# Mutating a minibinder against dermatopontin

The starting design was a minibinder of 64 residues, modelled against dermatopontin from Elysia crispata. The target sequence may represent a single domain of the protein.

Target: MKFLLPMALIVLAVDLNTAWAQDFDWLQSLGWGQDFDNDFHLRLKKVCPQGDVLSDVYSIHHKVYQDRRSRLTCRPVPSGAAPGNCTWTRRYVNEWDGPVLFMCPANKVLAGIDSKFDTLVSDRRFKFQCCEYPGYKTSECQLTGYLNDWQDEMSYSASNDAVLTGWFSYHDNGFEDRRHKLVECLFSEKAI

Starting binder: MSDKNSPENLIKFKKVLKIIKEIVKALGQNPDVNFVSKEMLLDPEKVKFIFKFLDDIKEDKEKR

In silico complex, binder last:
Amino acid sequence: MKFLLPMALIVLAVDLNTAWAQDFDWLQSLGWGQDFDNDFHLRLKKVCPQGDVLSDVYSIHHKVYQDRRSRLTCRPVPSGAAPGNCTWTRRYVNEWDGPVLFMCPANKVLAGIDSKFDTLVSDRRFKFQCCEYPGYKTSECQLTGYLNDWQDEMSYSASNDAVLTGWFSYHDNGFEDRRHKLVECLFSEKAI
Amino acid sequence: MSDKNSPENLIKFKKVLKIIKEIVKALGQNPDVNFVSKEMLLDPEKVKFIFKFLDDIKEDKEKR
Repeated sequence: MKFLLPMALIVLAVDLNTAWAQDFDWLQSLGWGQDFDNDFHLRLKKVCPQGDVLSDVYSIHHKVYQDRRSRLTCRPVPSGAAPGNCTWTRRYVNEWDGPVLFMCPANKVLAGIDSKFDTLVSDRRFKFQCCEYPGYKTSECQLTGYLNDWQDEMSYSASNDAVLTGWFSYHDNGFEDRRHKLVECLFSEKAI
Repeated sequence: MSDKNSPENLIKFKKVLKIIKEIVKALGQNPDVNFVSKEMLLDPEKVKFIFKFLDDIKEDKEKR
């Protein structure tokens, strides 16, 4: 009786520890405990506070959900310029499985994203918000390299004196994922 | 004033992108940025980044 009970408790403790470790790995793969702007399969909508613009993107992919969770961070534009009008794209900028080929109009800056997922195609479509800053311009725009490998994390921060003005992305049915590039530009006052 | 970003213009844009890809495949180079900018009513800088991105997609797919 006594050594049967201790042996049963030891086996039970090992089993519970193994099951707990598997649950923890699964939760970590979901990004549990991290702050994201969306859950898998749900709408991603981030609108920067007035005067702020998108500056950082963090995103993870999950092979089971065939989707991404993303965290978008905002900051004030360089030089503290006063904001003007902001405009959303009227339509999604891409078709399902189609490329995102988006840039804000001249001198406007990315300040919002709105994206929906469709489980039938395992893909997202995107809308973007662009804001003007009267008296200011963008210049020396550069397209980044790919910011993520397939099914891997995306982590990007714009240079301190730059703003984001474009978003490029393409989908692959084999990975059920997207690779992303951004456009960053210098931001400065217009000449007199 | 007509809406230059109408659905019809978006469809035309997708057709022109397909034709540009075929031209690049045949000749090994992108068409003139300013020509496409005028034909598609797009900022020349946007056209430049579209060409770069389409080239990068082609390269990415060829590595598989």

The binder lay with its third helix across the target's strands. Along that helix, Phe49, Ile50 and Phe53 met a largely hydrophobic surface that included the target's Leu101, Met103, Leu143 and Phe168. Further on, the binder's Asp56, Asp60 and Arg64 formed salt bridges with the target's Lys181, Arg179 and Asp172, respectively. From the first helix, Pro7 touched the target's Arg91 and Lys14 paired with its Glu95.

No experiment stands behind the structures or binding outcomes described here; all are computed predictions. Each design was made from the best one so far, called the parent, and compared with it.

## N30K

Consider N30K, in a loop of the binder. Relative to the parent, predicted affinity was lowered. Neither asparagine nor lysine kept a lasting contact with the target here. Elsewhere, the binder's Ile50 lost touch with the target's Leu101, but the contacts did not reveal how the new lysine would have caused this. The mutation was dropped.

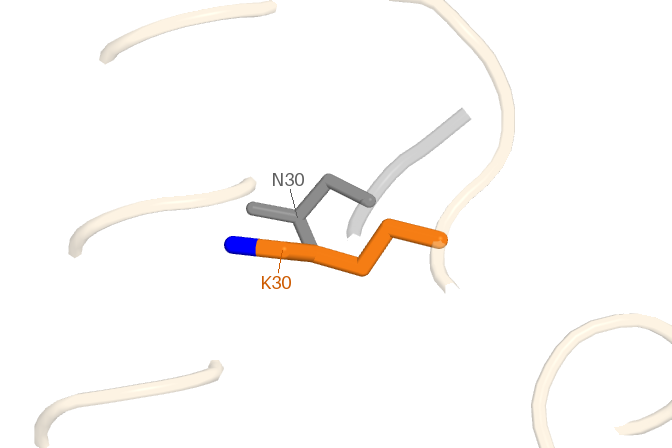
N30K, with no target residue near enough to draw; in the close-ups, old side chains are gray, new ones orange and target residues blue. Each close-up shows one of several predicted models, with close polar atoms joined by dashes; the discussion ignores those that don't recur across predictions.

## D60N

With D60N in place, predicted binding fell sharply. In the parent, Asp60 of the third helix lay against the target's Tyr146, hydrogen-bonded to Tyr170 and formed a salt bridge with Arg179. The mutant could not be placed reliably on the target. Asparagine is almost the same size as aspartate and can still form hydrogen bonds, so the missing negative charge was the likeliest cause. Asp60 was retained.

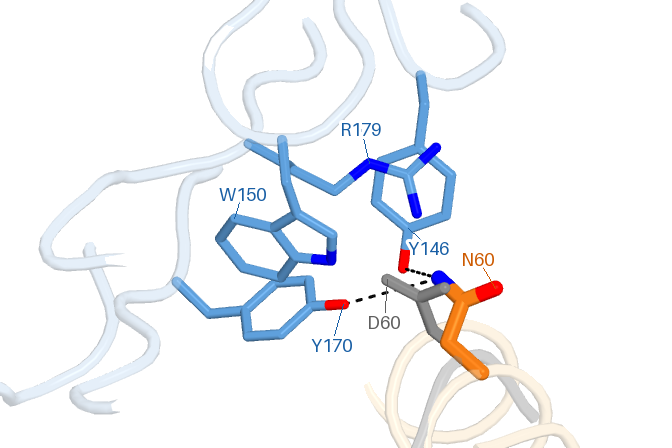
D60N beside the target's Tyr146, Trp150, Tyr170 and Arg179.

## P7A, K52D and R64Q

Together, P7A, K52D and R64Q rendered the binder less potent in the prediction. Pro7 had rested on the target's Arg91, and Lys52 on Leu143, whereas the shorter alanine and aspartate only grazed these partners. At the binder's C-terminus, Arg64 had paired with the target's Asp172 and lain against Phe175. Neutral glutamine gave up the salt bridge and merely brushed that region. Any of these losses could have contributed, and none of the mutations was kept.

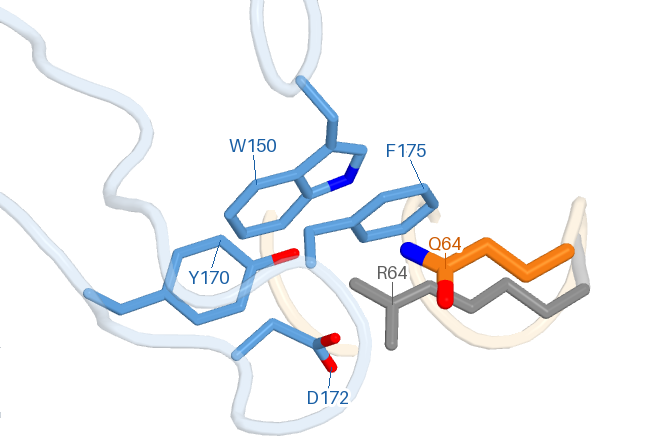
R64Q with the target's Trp150, Tyr170, Asp172 and Phe175.

## D3V

D3V brought no appreciable change in predicted binding. Asp3, in the binder's N-terminal loop, had made only a glancing contact with the target's Arg90, and valine made no persistent contact. Although the opposite charges might suggest a useful pair, the aspartate apparently contributed little. The parent stayed as it was.

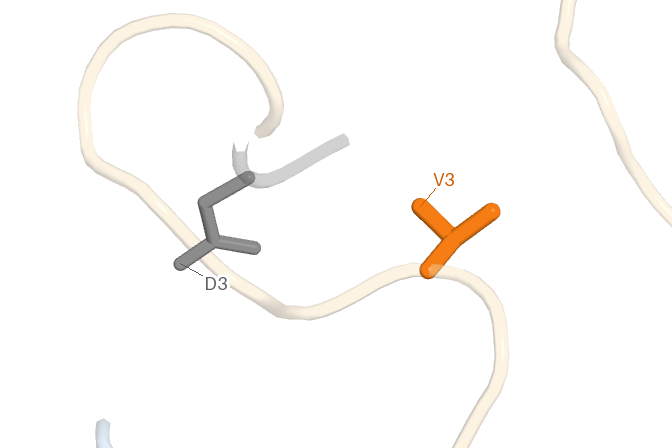
D3V, with the old binder superimposed on the new pose and no target residue in range.

## F13L, K52R and D56I

Consider F13L, K52R and D56I in combination. Predicted affinity was greatly lowered, and no dependable binding pose emerged. Phe13, in the first helix, had only skimmed the target's Leu101, and arginine preserved the charge of Lys52 beside Leu143. Asp56 had lain against the target's Tyr146 and formed a salt bridge with Lys181, which isoleucine cannot do. D56I was therefore the chief suspect, though it was not tested alone. All three were discarded.

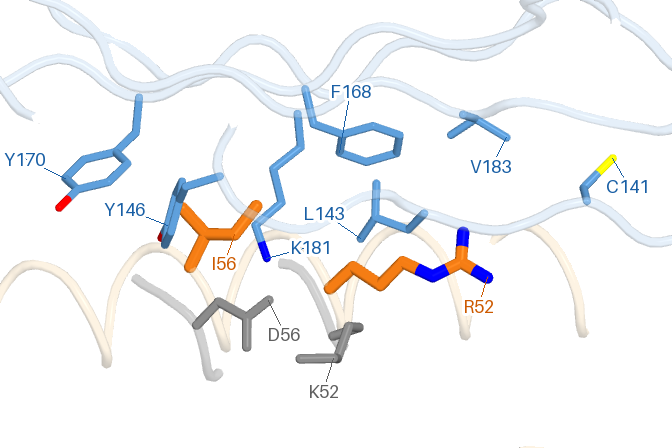
D56I and K52R overlaid on the parent's pose, near target residues including Leu143, Tyr146 and Lys181.

## L17R, K52M and K61L

With L17R, K52M and K61L in place, predicted binding fell steeply, leaving the binder's position uncertain. Leu17 and Lys61 had been in slight contact with the target's Leu101 and Tyr170, respectively, while Lys52 had leaned on Leu143. These modest contacts did not readily explain so large a drop. Arginine at position 17 may have put a charge near a hydrophobic surface or disturbed the binder's fold, but the three effects could not be separated. The parent was kept.

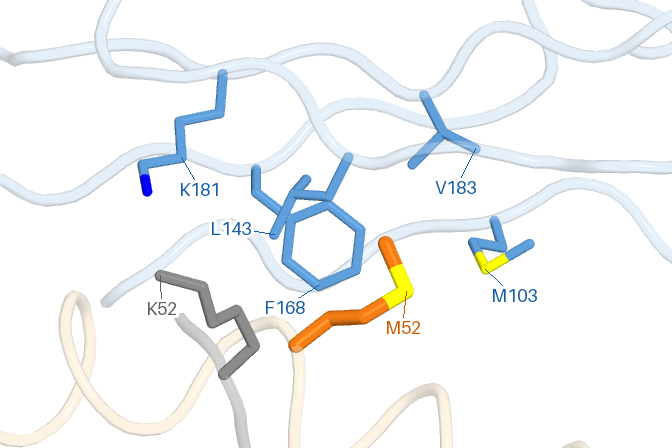
K52M overlaid on the parent's pose, with the target's Met103, Leu143, Phe168, Lys181 and Val183.

## F53I

F53I rendered the binder far less potent by prediction. Phe53 projected from the middle of the third helix onto the target's Leu101, Phe168, Ser169, Tyr170 and Lys181. With isoleucine, no trustworthy complex was obtained. Isoleucine is hydrophobic too, but smaller and branched near the backbone, so the site probably needed the reach and flat face of the ring. Phe53 stayed.

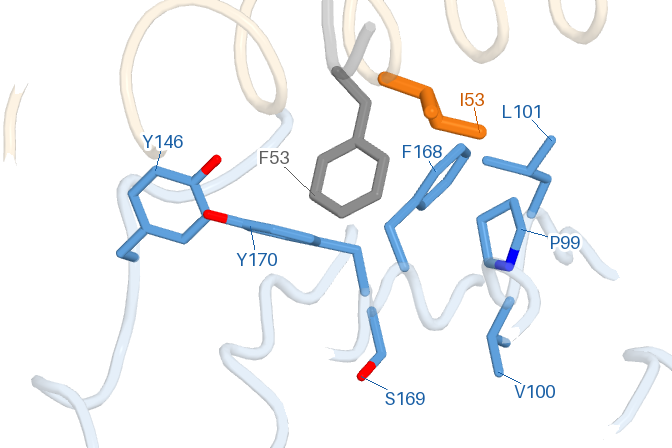
F53I overlaid on the parent's pose, among target residues including Leu101, Phe168, Ser169 and Tyr170.

## F49Y

F49Y gave a worse predicted binder. Phe49 had nestled among the target's Met103, Cys141, Gln142, Leu143, Phe168 and Val183. Tyrosine gained a hydrogen bond to the backbone of Cys141, but no longer engaged Gln142, Phe168 or Val183. The binder's Glu45 and Ile50 also lost their contacts with Cys141 and Leu101. Accommodating the hydroxyl seemed to cost more in hydrophobic packing than the new bond returned, and the mutation was set aside.

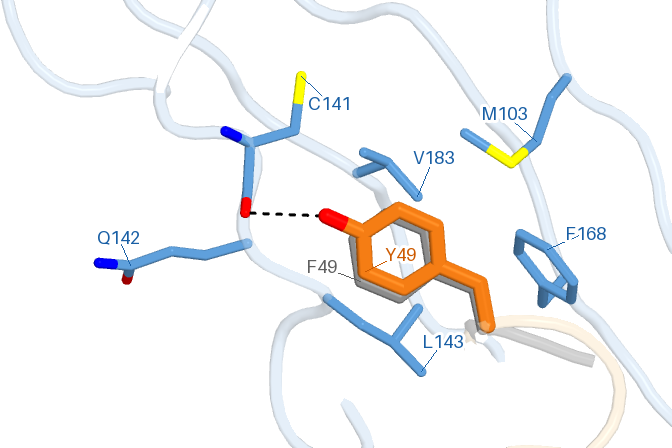
F49Y amid the target's Met103, Cys141, Gln142, Leu143, Phe168 and Val183.

## F53H

Consider F53H. Relative to the parent, predicted affinity was much lower, and the model settled on no reliable pose. Histidine offered a flat ring in place of the one that had covered the target's Leu101 and Phe168, but a smaller, more polar one. Taken with F53I, this suggested that the site required a side chain that was large, aromatic and nonpolar at once. Phenylalanine again remained.

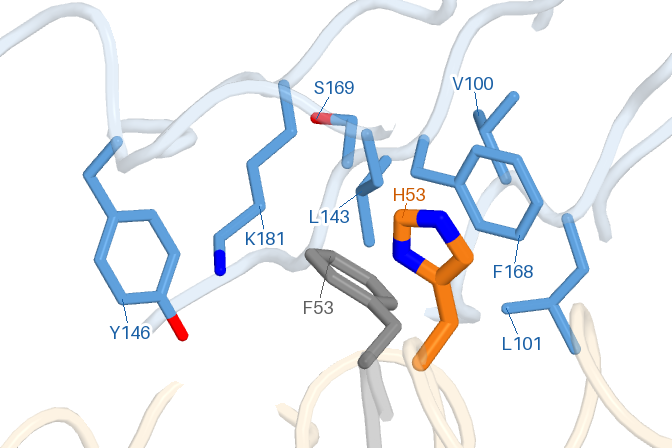
F53H overlaid on the parent's pose, near target residues including Leu101, Phe168, Ser169 and Lys181.

## V36L

With V36L in place, predicted binding rose. Val36, in a binder loop, had made no sustained contact, whereas the longer leucine reached the target's Leu101. The pose also shifted, bringing the binder's Ile23 against Leu101 and its Leu27 against Pro99 and Tyr170. In exchange, the binder gave up the Lys14 salt bridge to Glu95, the Glu45 contact with Cys141 and the Asp56 backbone hydrogen bond to Tyr146. Broader hydrophobic coverage apparently outweighed these losses. This design became the parent.

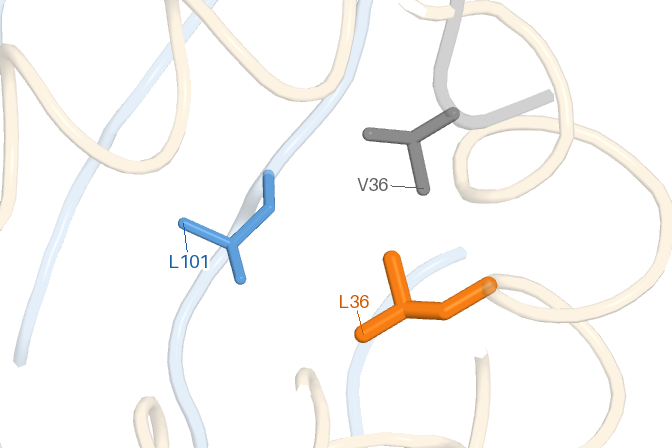
V36L and the target's Leu101, with the old binder superimposed on the new pose.

## I50E

I50E rendered the binder much less potent in the prediction. Ile50 of the third helix had rested on the target's Leu101, and the glutamate mutant had no well-defined position on the target. A carboxylate is costly to remove from water unless it finds a polar partner, and this hydrophobic patch probably offered none. Ile50 was retained.

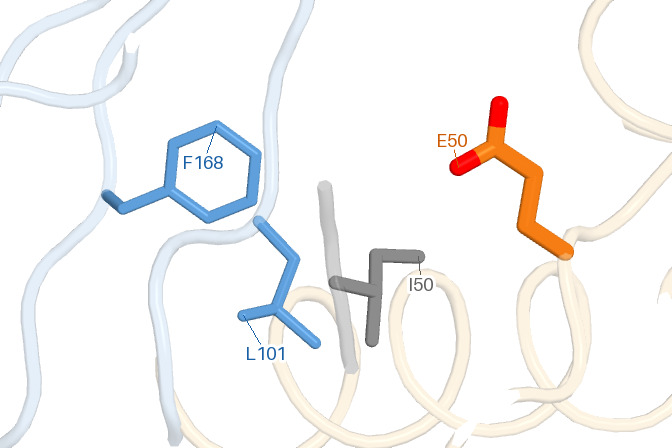
I50E overlaid on the parent's pose, beside the target's Leu101 and Phe168.

## F35L

F35L made essentially no difference to predicted binding. In the current parent, the loop residue Phe35 lay against the target's Val93 and Phe102. Leucine kept Val93 and exchanged Phe102 for Asn94 and Glu95. Elsewhere, the binder's Lys46 gained a hydrogen bond to the Cys104 backbone and Ile50 reached Phe168, while Ile23 left Leu101 and Leu27 left Tyr170, among other small changes. Gains and losses seemed to cancel, and the parent was unchanged.

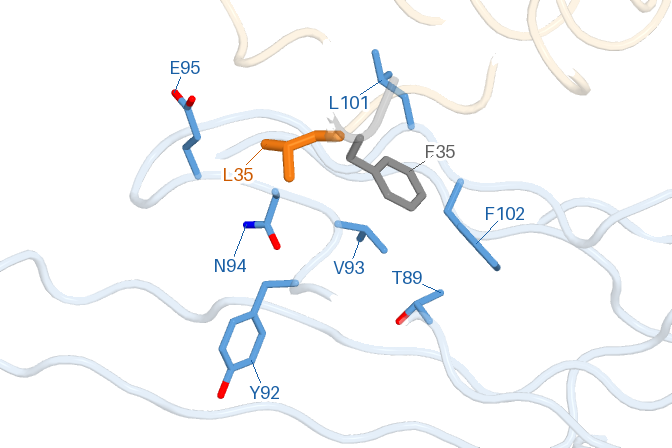
F35L with target residues including Val93, Asn94, Glu95 and Phe102.

## Q29E, M40V and I57V

Consider Q29E, M40V and I57V together. Relative to the parent, predicted affinity was raised. Gln29, in a loop, had hydrogen-bonded to the backbone of the target's His171, but glutamate only brushed that area. In the second helix, Met40 had contacted the target's Leu101, Phe102 and Met103, whereas the compact valine sat on Met103 and Pro105. Val57 preserved the contact that isoleucine had made with Tyr170 and added a backbone hydrogen bond to Tyr146.

The binder's Glu39 and Lys46 also came to rest on Pro105, and Phe35 on Asn94, while Ile23 and Leu27 lost the contacts gained with V36L. Closer seating around Pro105 may have helped, but no single mutation could be credited. All three were carried forward into the new parent.

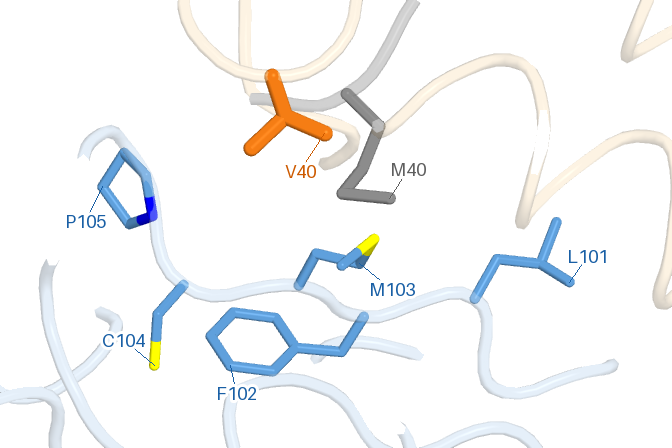
M40V beside the target's Leu101, Phe102, Met103, Cys104 and Pro105.

## F35H

With F35H in place, predicted binding stayed about level. Phe35 now lay against the target's Val93 and Asn94. Histidine kept the Val93 contact and hydrogen-bonded to the backbones of Val93 and Leu101. The binder's Asn30 reached Glu95, while Val40 parted from Met103. Since leucine had also been tolerated, position 35 appeared far less demanding than position 53. The mutation was not adopted.

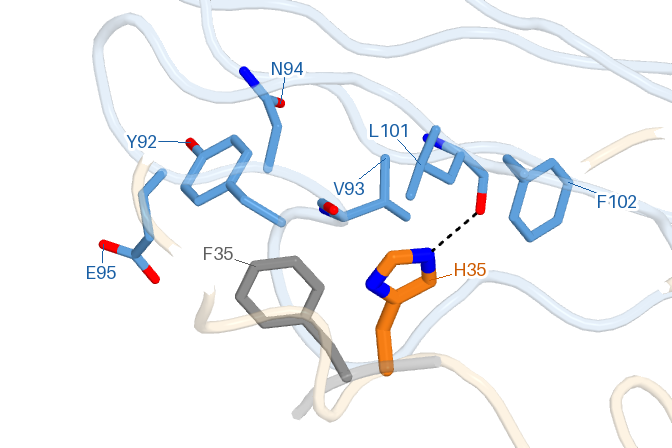
F35H with target residues including Val93, Asn94 and Leu101.

## D32N

D32N rendered the binder neither more nor less potent in the prediction. The loop residue Asp32 had sat against the target's Glu95, bringing two negative charges together. Asparagine replaced this pairing with a hydrogen bond, and the binder's Asn30 also met Glu95. The contacts looked more favorable, but water may already have screened the repulsion. The parent kept Asp32.

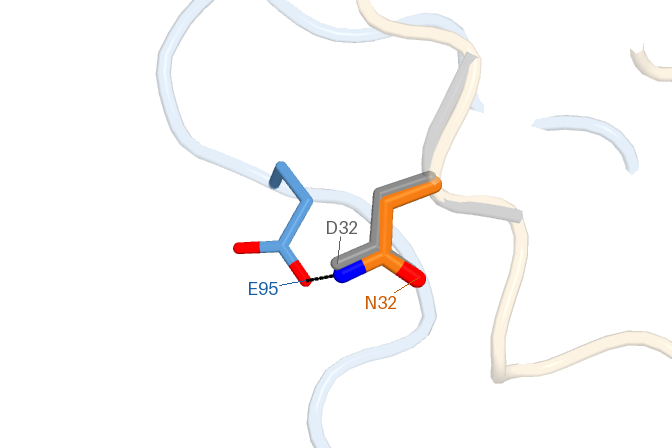
D32N next to the target's Glu95.

## V16I

V16I left predicted binding much as it was. Neither valine nor isoleucine at this position in the first helix made a lasting contact with the target, so the extra methylene group presumably had nothing there to engage. It was not carried forward.

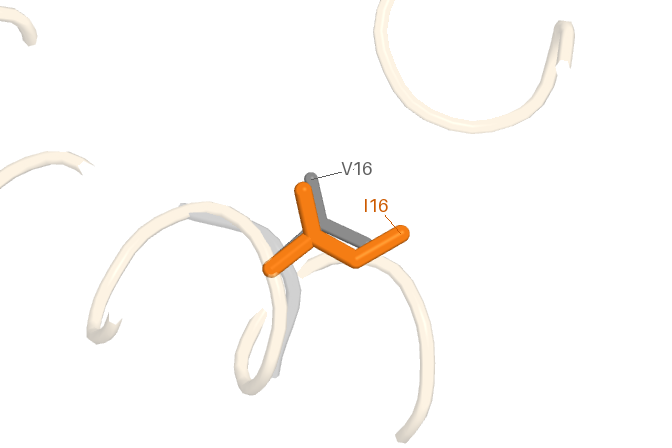
V16I, with no target residue close enough to appear.

## F13Y, D32N and F35H

Consider F13Y, D32N and F35H in one design. Predicted affinity was neither clearly raised nor lowered. Position 13 stayed off the target with either ring. Asn32 again hydrogen-bonded to the target's Glu95, and His35 to the backbones of Val93 and Leu101, while the binder's Glu29 and Asn30 gained contacts with Pro99 and Glu95. Even combined, the new hydrogen bonds brought no evident benefit, perhaps because they merely replaced bonds to water. The parent stood.

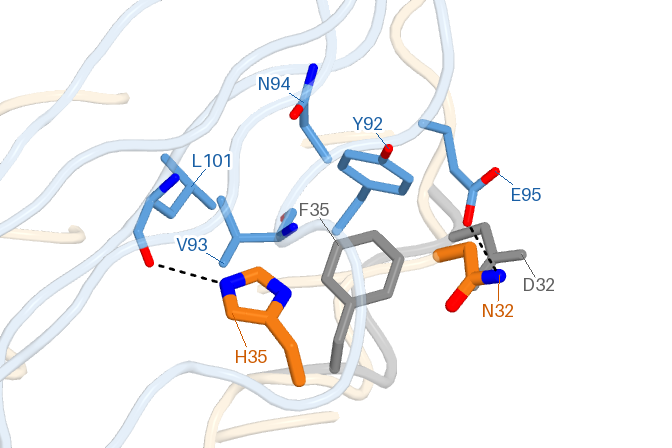
F35H and D32N with the target's Tyr92, Val93, Asn94, Glu95 and Leu101.

## The final design

The best design carried Q29E, V36L, M40V and I57V. It was predicted to bind far better than the starting design, and its interface was modelled with confidence.

Final binder: MSDKNSPENLIKFKKVLKIIKEIVKALGENPDVNFLSKEVLLDPEKVKFIFKFLDDVKEDKEKR

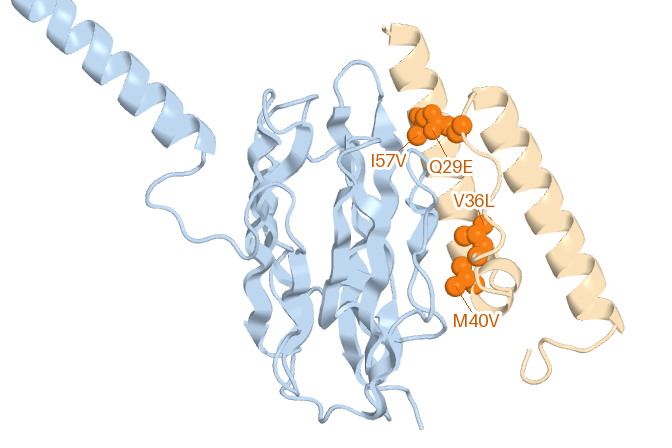
The final complex, with the target pale blue, the binder pale orange and the side chains that differ from the start as orange spheres.

## What the predictions favor

The predictions favored an interface carried by the binder's third helix. Position 49 preferred phenylalanine to tyrosine among the target's Met103, Leu143, Phe168 and Val183. Position 53 called for a large nonpolar ring against Leu101 and Phe168, and position 50 for an uncharged, hydrophobic neighbor. Aspartate at 60, facing the target's Arg179, was strongly favored over asparagine. The binder's Asp56 and Arg64, opposite Lys181 and Asp172, also looked worth preserving, although both were changed only alongside other residues.

Beyond that helix, the predictions favored leucine at binder position 36 to reach the target's Leu101. Valines at 40 and 57 and glutamate at 29 were supported only as a group. Binder positions 3, 16, 32 and 35 tolerated the substitutions tried, and extra hydrogen bonds from the loop earned no predicted gain. The changes to avoid were shrinking the ring at 53, putting polar groups into the hydrophobic center and removing the acid opposite Arg179.